# Mutating a helical minibinder against a Haloarcula ArsR family regulator

The surface this binder covers, on an ArsR family transcriptional regulator from Haloarcula, has two parts: a C-terminal helix bearing exposed aromatic side chains, and a neighbouring pair of strands with an acidic turn. The 64-residue minibinder lays two helices across it. All structures and effects here are computed, and none has been confirmed by experiment.

Target sequence: MSEDPQSSEIYALLDDKYARAILTATDTTAKSAKELSDECDASLPTIYRRTERLIDCGLLEEQTKFEEEGHHHSVYKARLRRLTIELENNELKIDIEERPAEKMADRFTNIWGEL

Starting binder: SEEKLKKLIKELEEREKIFELMLKLLKEEAKENGKTPEEQKKNVEKVSKAYEKNIKRKIEEFLQ

Folding the sequences together gives this model.
């Protein structure tokens, strides 16, 4: 009996050293692809391929960081809080507990208070 | 001075660009997450009020 496609992808990502490095590097601080490339000693295409897969699985989120003159870029932050794997009824079940996310409107409001 | 005013104008222009992007991102989030028009209106008002307060503060600081 094969696993469902999403469970299989989660296992593959957790086995991938770059995906694990990205999750740990973004635990407390959101980081750009360039920062992750430097920290993980990986090419930008490698970083983008992993962040895309991690976001699609719900393990990572993309946020906007605002720069001067109205410029902006993407930064990435881990969403994974806990992953649970259970063997029950002849089946492996995987459950992802995500971290509480701050609402976008609240993040934007706080930015104006800080500027 | 002229230099001080020029710096303020540039700073306000940058903040306007950031605000416009924030409104765009809020609109996209509301569409993706199925938020009601009332929820979207409240979110836009909250962020807009914070932006307006920020702009007023910058102008008041310049005038002092």
């Amino acid at each position: 009996m094969s696993e469902d496609p999403q469970s299989s992808e989660i296992y593959a990502l957790l086995d991938d050293k770059y995906a694990r490095a990205i999750l740990t590097a973004t635990d407390t601080t959101a980081k750009s692809a360039k920062e992750l490339s430097d920290e993980c000693d990986a090419s930008l295409p490698t970083i983008y391929r992993r962040t895309e897969r991690l976001i699609d699985c719900g393990l990572l989120e993309e946020q906007t960081k605002f720069e001067e003159e109205g410029h902006h870029h993407s930064v990435y932050k881990a969403r994974l809080r806990r992953l649970t794997i259970e063997l029950e009824n002849n089946e492996l079940k995987i459950d992802i507990e995500e971290r509480p996310a701050e609402k976008m409107a609240d993040r934007f409001t706080n930015i104006w208070g800080e500027l | 001075s002229e230099e001080k005013l020029k710096k303020l104008i540039k700073e306000l222009e940058e903040r306007e660009k950031i605000f416009e992007l924030m409104l765009k991102l809020l609109k996209e989030e509301a569409k993706e997450n199925g938020k009601t028009p009332e929820e979207q209106k409240k979110n836009v008002e909250k962020v807009s009020k914070a932006y307006e307060k920020n702009i007023k503060r910058k102008i008041e600081e310049f005038l002092q």

Each round is compared with the parent sequence, meaning the best binder up to that point. Residues mentioned with numbers of 64 or higher are the target's, and the rest are the binder's.

## Round 1: E14H, K17Q, E29F, Y51L

In the binder's first helix, Glu14 lies against the target's Glu68 and Glu69, Lys17 grazes Gly70, and Glu29 meets Met104. Tyr51, in the second helix, rests on Trp112. The predicted effect is strongly negative. The variant cannot be placed reliably on the target, so no single mutation can be blamed.

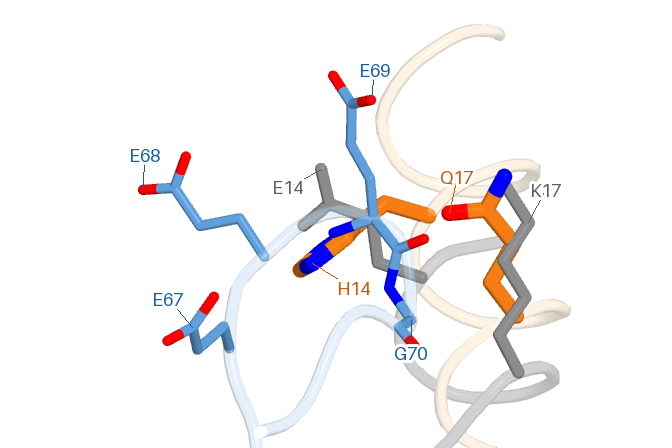
E14H and K17Q near target Glu68, Glu69 and Gly70, overlaid on the parent's pose, with old side chains gray, new ones orange and target residues blue. Here and below, any dashes link polar atoms that lie close in one sampled model; the text counts only contacts that most of the models share.

## Round 2: K17A

Binder Lys17 only brushes the target's Gly70. With alanine there, predicted binding is essentially unchanged, and lysine stays. Ala17 keeps the same faint contact, suggesting that the long, charged side chain adds little.

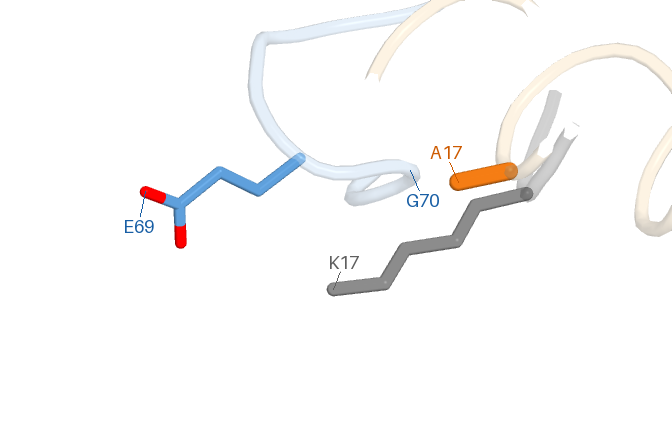
K17A beside target Glu69 and Gly70.

## Round 3: N43L

Asn43, in the second helix, sits against the target's Ala105. With leucine, the modelled interface deteriorates.

Leu43 reaches Ala101 and Glu102 as well as Ala105, and the binder shifts. Glu29 gains contact with Pro100 and Ala101, and Asn33 hydrogen bonds to the Ala101 backbone. Meanwhile Ile18 and Leu21 lose Phe66, and Glu14 loses Glu69. The new contacts probably fail to repay the lost cover over the Phe66 ring.

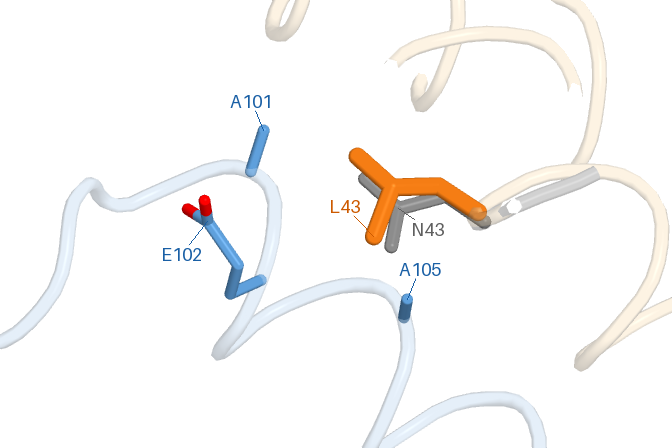
N43L with target Ala101, Glu102 and Ala105, the old binder overlaid on the new pose.

## Round 4: L26W

Leu26, in the first helix, nestles among Met104, Ala105 and Phe108 of the target helix. Tryptophan is predicted to destabilize the complex severely, and no dependable binding mode emerges. Its large, rigid indole probably cannot fit the space that leucine fills.

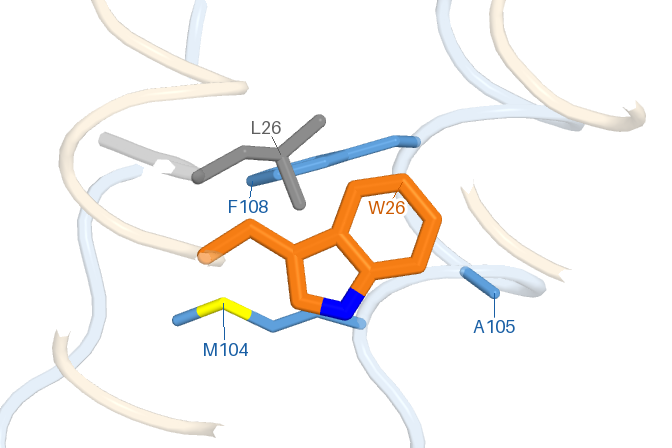
L26W among target Met104, Ala105 and Phe108.

## Round 5: Y51G

The ring of binder Tyr51 leans on the target's Trp112. Removing it has a neutral predicted effect, and the mutation is not kept. Gly51 hardly reaches Trp112, but several other binder side chains surround that tryptophan in the parent, which may make this ring dispensable.

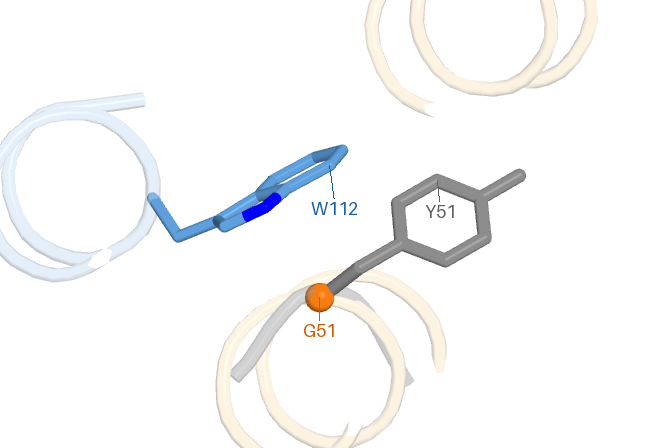
Y51G next to target Trp112.

## Round 6: E14R

Binder Glu14 touches Glu68 and Glu69, with its negative charge close to that of Glu69. Reversing the charge leaves the modelled interface about as good as before, so the parent stands. Arg14 forms a salt bridge with Glu68 but no longer contacts Glu69. An exposed ion pair competes with water, which may explain the lack of gain.

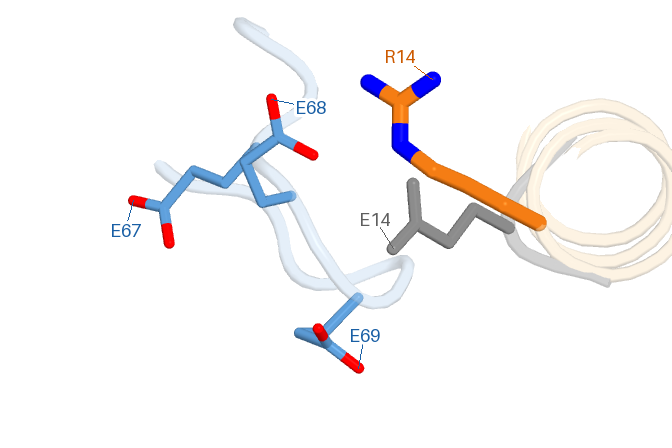
E14R facing target Glu67, Glu68 and Glu69.

## Round 7: R15Y, K17R, F19L, V47Q

Binder Arg15 lies along Trp112 and Leu115, Lys17 skims Gly70, Phe19 touches Trp112, and Val47 sits against Ala105 and Phe108. Predicted binding is far weaker, with no trustworthy placement of the binder. Disturbing the neighbours of Trp112 and putting a polar amide beside Phe108 are both plausible causes, but they cannot be separated here.

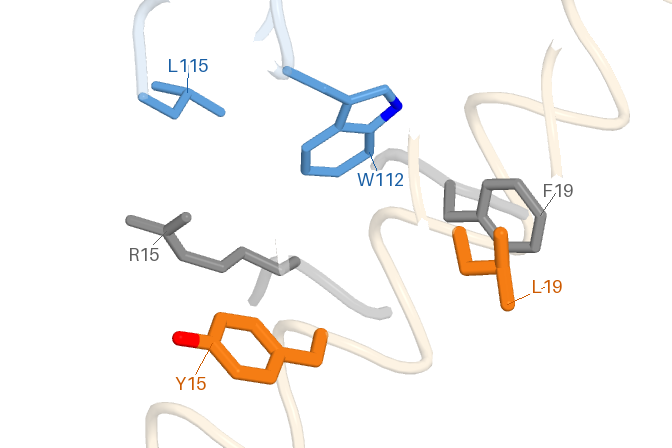
R15Y and F19L near target Trp112 and Leu115, overlaid on the parent's pose.

## Round 8: E14N, R15W, L21H, L25H

Along the first helix, Glu14 meets the acidic turn, Arg15 meets Trp112 and Leu115, Leu21 covers Phe66 and His72, and Leu25 spans Thr64 and Phe108. The set is expected to reduce affinity sharply, and the binder's position becomes uncertain. Two polar histidines in place of leucines may suit this oily surface poorly, though the other mutations could contribute.

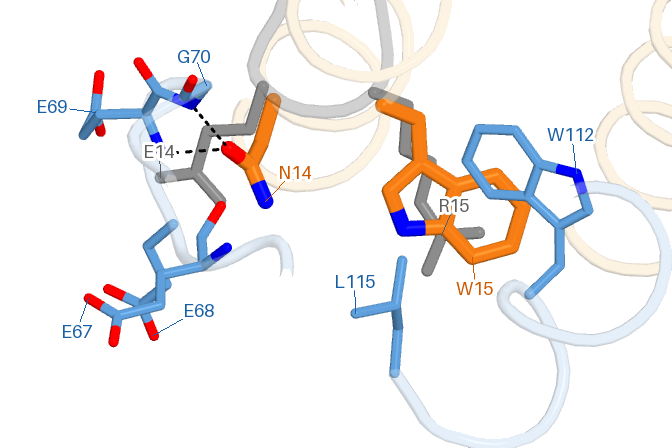
E14N and R15W with target Glu68, Glu69, Trp112 and Leu115.

## Round 9: N54L

Asn54, in the second helix, touches Trp112 and hydrogen bonds to the backbone of Trp112 and Leu115. Leucine makes no appreciable difference to predicted binding and is not adopted. It loses the hydrogen bonds but makes nonpolar contact with both target residues, apparently an even trade.

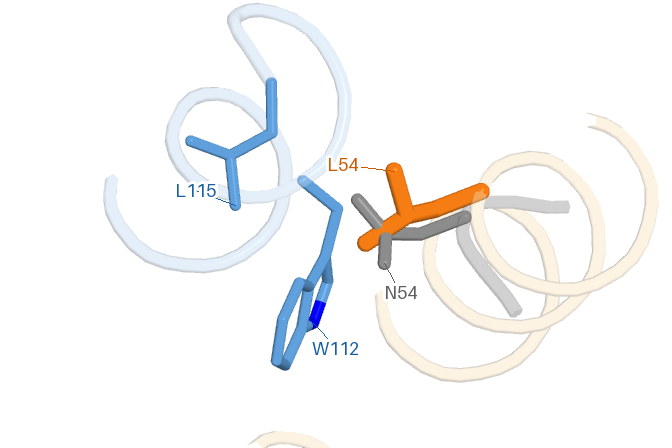
N54L beside target Trp112 and Leu115.

## Round 10: V47S

Binder Val47 fits against Ala105 and Phe108 on the target helix. The predicted effect of serine is negative. Ser47 hydrogen bonds to Thr109 but gives up both of valine's contacts. A small hydroxyl seems a poor substitute for branched hydrocarbon next to the Phe108 ring.

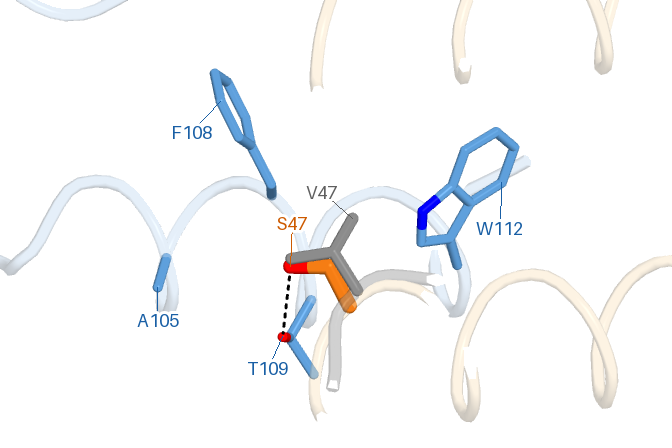
V47S with target Ala105, Phe108, Thr109 and Trp112.

## Round 11: I18Q, L21I, A50S, Y51D

Binder Ile18 bridges Phe66 and Trp112, Leu21 contacts Phe66 and His72, Ala50 lies against Thr109 and Trp112, and Tyr51 also touches Trp112. The modelled interface deteriorates badly, leaving no credible arrangement to inspect. Three of the mutations bring polar or charged groups to the tryptophan, a likely burden, although none is tested alone.

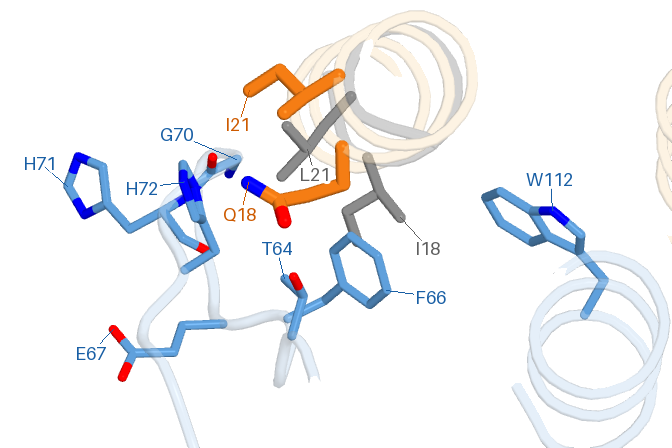
I18Q and L21I near target Phe66, His72 and Trp112, overlaid on the parent's pose.

## Round 12: R15N, K17E, F19R, M22P

Binder Arg15 and Phe19 flank Trp112, Lys17 sits at the edge near Gly70, and Met22 reaches Phe66, Phe108, Ile111 and Trp112. These mutations are predicted to destabilize the complex greatly, and the binder finds no convincing position. Proline is a natural suspect, since it removes a central side chain and tends to break helices, but it does not come alone.

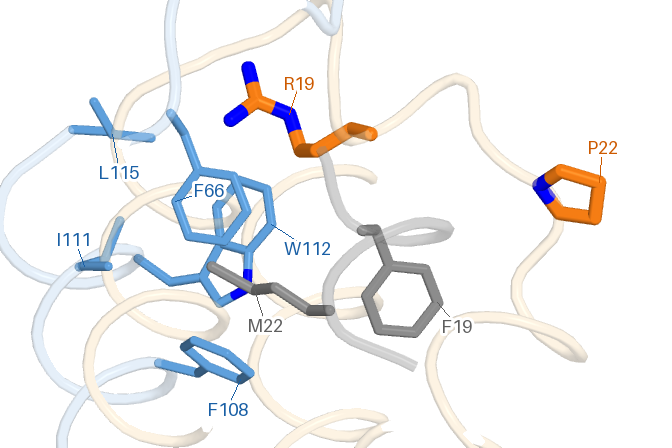
M22P and F19R near target Phe66, Phe108, Ile111 and Trp112, overlaid on the parent's pose.

## Round 13: K10E, E14P, L25I, E29G

Binder Lys10 forms a salt bridge with Glu69, Glu14 touches Glu68 and Glu69, Leu25 contacts Thr64 and Phe108, and Glu29 meets Met104. Predicted binding is weaker.

Glu10 and Gly29 make no persistent target contact, and Pro14 retains only Glu69. Ile25 keeps Phe108 while trading Thr64 for Met104, and Ile18 picks up Gly70. The lost salt bridge could matter, as could placing proline and glycine in a helix.

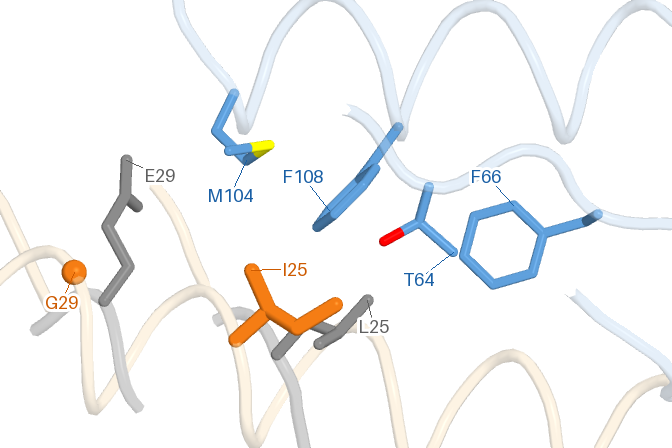
L25I and E29G with target Thr64, Phe66, Met104 and Phe108.

## Round 14: L21V

Binder Leu21 lies over Phe66 and His72 on the target's strands. With valine, the modelled interface improves, and this variant becomes the parent sequence. Val21 touches the same residues, so the contacts do not explain the gain. Perhaps the shorter side chain lets the helix settle more comfortably against the strands.

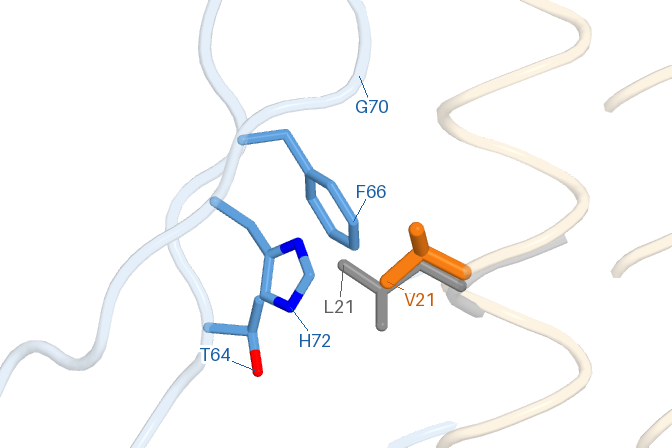
L21V over target Thr64, Phe66, Gly70 and His72.

## Round 15: E11R, E14N, S48T, Y51F

Binder Glu11 and Ser48 have no lasting target contact, and Tyr51 rests on Trp112. In this parent, Glu14 touches Glu68 and hydrogen bonds to the Glu69 backbone, still close to that residue's negative charge. The combination is expected to enhance affinity, and all four mutations are carried forward.

Asn14 touches Glu69, Phe51 stays on Trp112, and Arg11 and Thr48 make no steady contact. Elsewhere, Arg15 gains a salt bridge with Glu68, Ile18 reaches Gly70, and Lys58 hydrogen bonds to the Leu115 backbone. Less negative charge near the acidic turn may help, but E14R alone was neutral and E14N also appeared in round 8, so the credit belongs to the group.

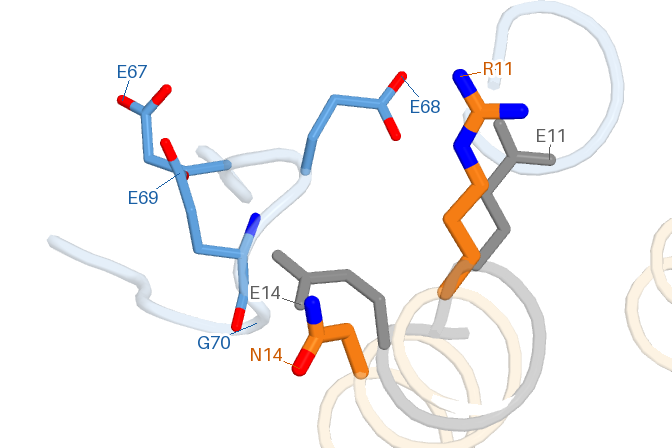
E14N and E11R near target Glu67, Glu68, Glu69 and Gly70.

## Round 16: E29S

Binder Glu29 touches Met104 at the start of the target helix. Serine leaves predicted binding about level, and glutamate is retained. Ser29 still reaches Met104, suggesting that this contact needs neither the charge nor the length.

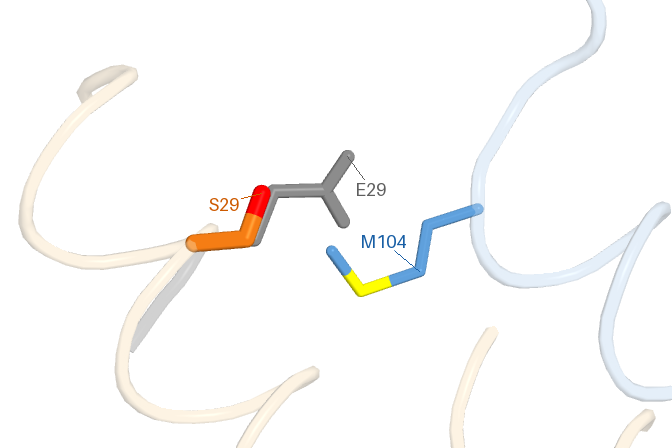
E29S beside target Met104.

## Round 17: K46M, V47W, A50G, K58Q

Along the second helix, Lys46 pairs with Asp106, Val47 contacts Ala105 and Phe108, Ala50 meets Thr109 and Trp112, and Lys58 hydrogen bonds to the Leu115 backbone. The predicted effect is heavily negative, and no reliable complex is modelled. Tryptophan may overfill valine's space and glycine may loosen the helix, but their shares are unknown.

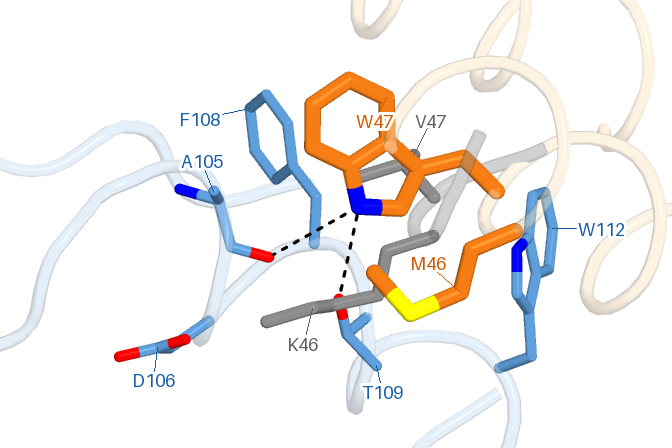
V47W and K46M with target Ala105, Asp106, Phe108, Thr109 and Trp112.

## Round 18: F51Y

Binder Phe51 lies against Trp112, and this mutation restores the original tyrosine. The modelled interface holds steady, so phenylalanine stays. Tyr51 makes the same contact, implying that the gain in round 15 owes little to removing the hydroxyl.

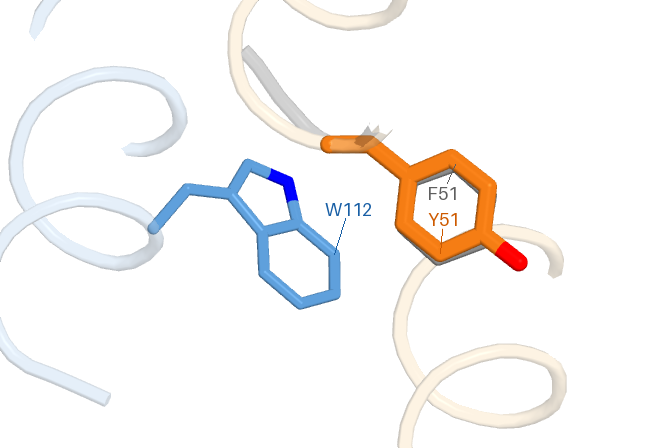
F51Y against target Trp112.

## Round 19: K46H

Binder Lys46 makes a salt bridge with the target's Asp106. Histidine is predicted to leave the complex about as stable as before and is not taken up. His46 loses the bridge and only grazes Thr109, so this ion pair appears to contribute little.

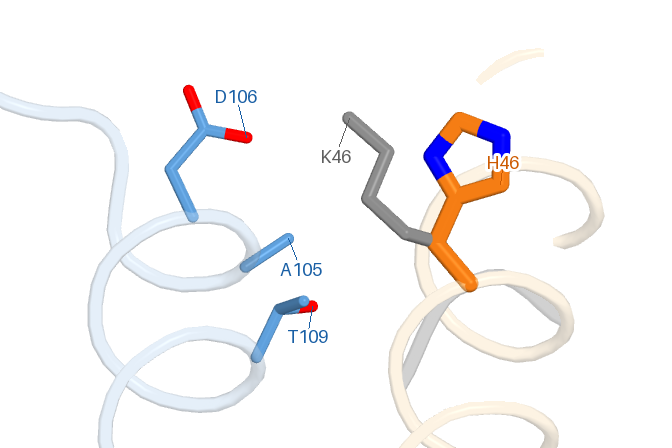
K46H near target Ala105, Asp106 and Thr109.

## The resulting binder

The best design is the round 15 variant, carrying E11R, E14N, L21V, S48T and Y51F. Its interface is modelled with confidence, and its predicted binding is much stronger than that of the starting binder.

Final sequence: SEEKLKKLIKRLENREKIFEVMLKLLKEEAKENGKTPEEQKKNVEKVTKAFEKNIKRKIEEFLQ

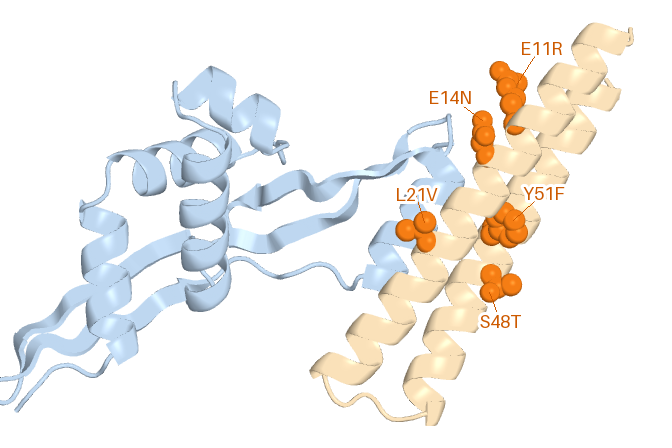
The whole final complex, with the target pale blue, the binder pale orange and side chains that differ from the start as orange spheres.

## What this target wants

The predictions favor continuous nonpolar cover over the target's Phe66, Phe108 and Trp112, supplied by binder Ile18, Phe19, Val21, Met22, Leu25, Leu26, Val47 and Ala50. Single mutations give the clearest guidance: valine beats leucine at 21, leucine far outperforms tryptophan at 26, and valine beats serine at 47. Support for the other core positions comes from their contacts and from grouped mutations.

Around the rim, the favored design places neutral Asn14 and positive Arg15 by the acidic turn, while Asn54, Arg57 and Lys58 hydrogen bond to the backbone at the target's C-terminus. Individual polar contacts seem negotiable, since adding a salt bridge at 14, losing one at 46 or exchanging hydrogen bonds for nonpolar contact at 54 changes little. Positions 17, 29 and 51 each tolerate a smaller residue.

The predictions argue against oversized or polar side chains in the core, against proline in the contacting helix (tested only in combinations), and against extra edge contacts, as with Leu43, that come at the price of cover over Phe66.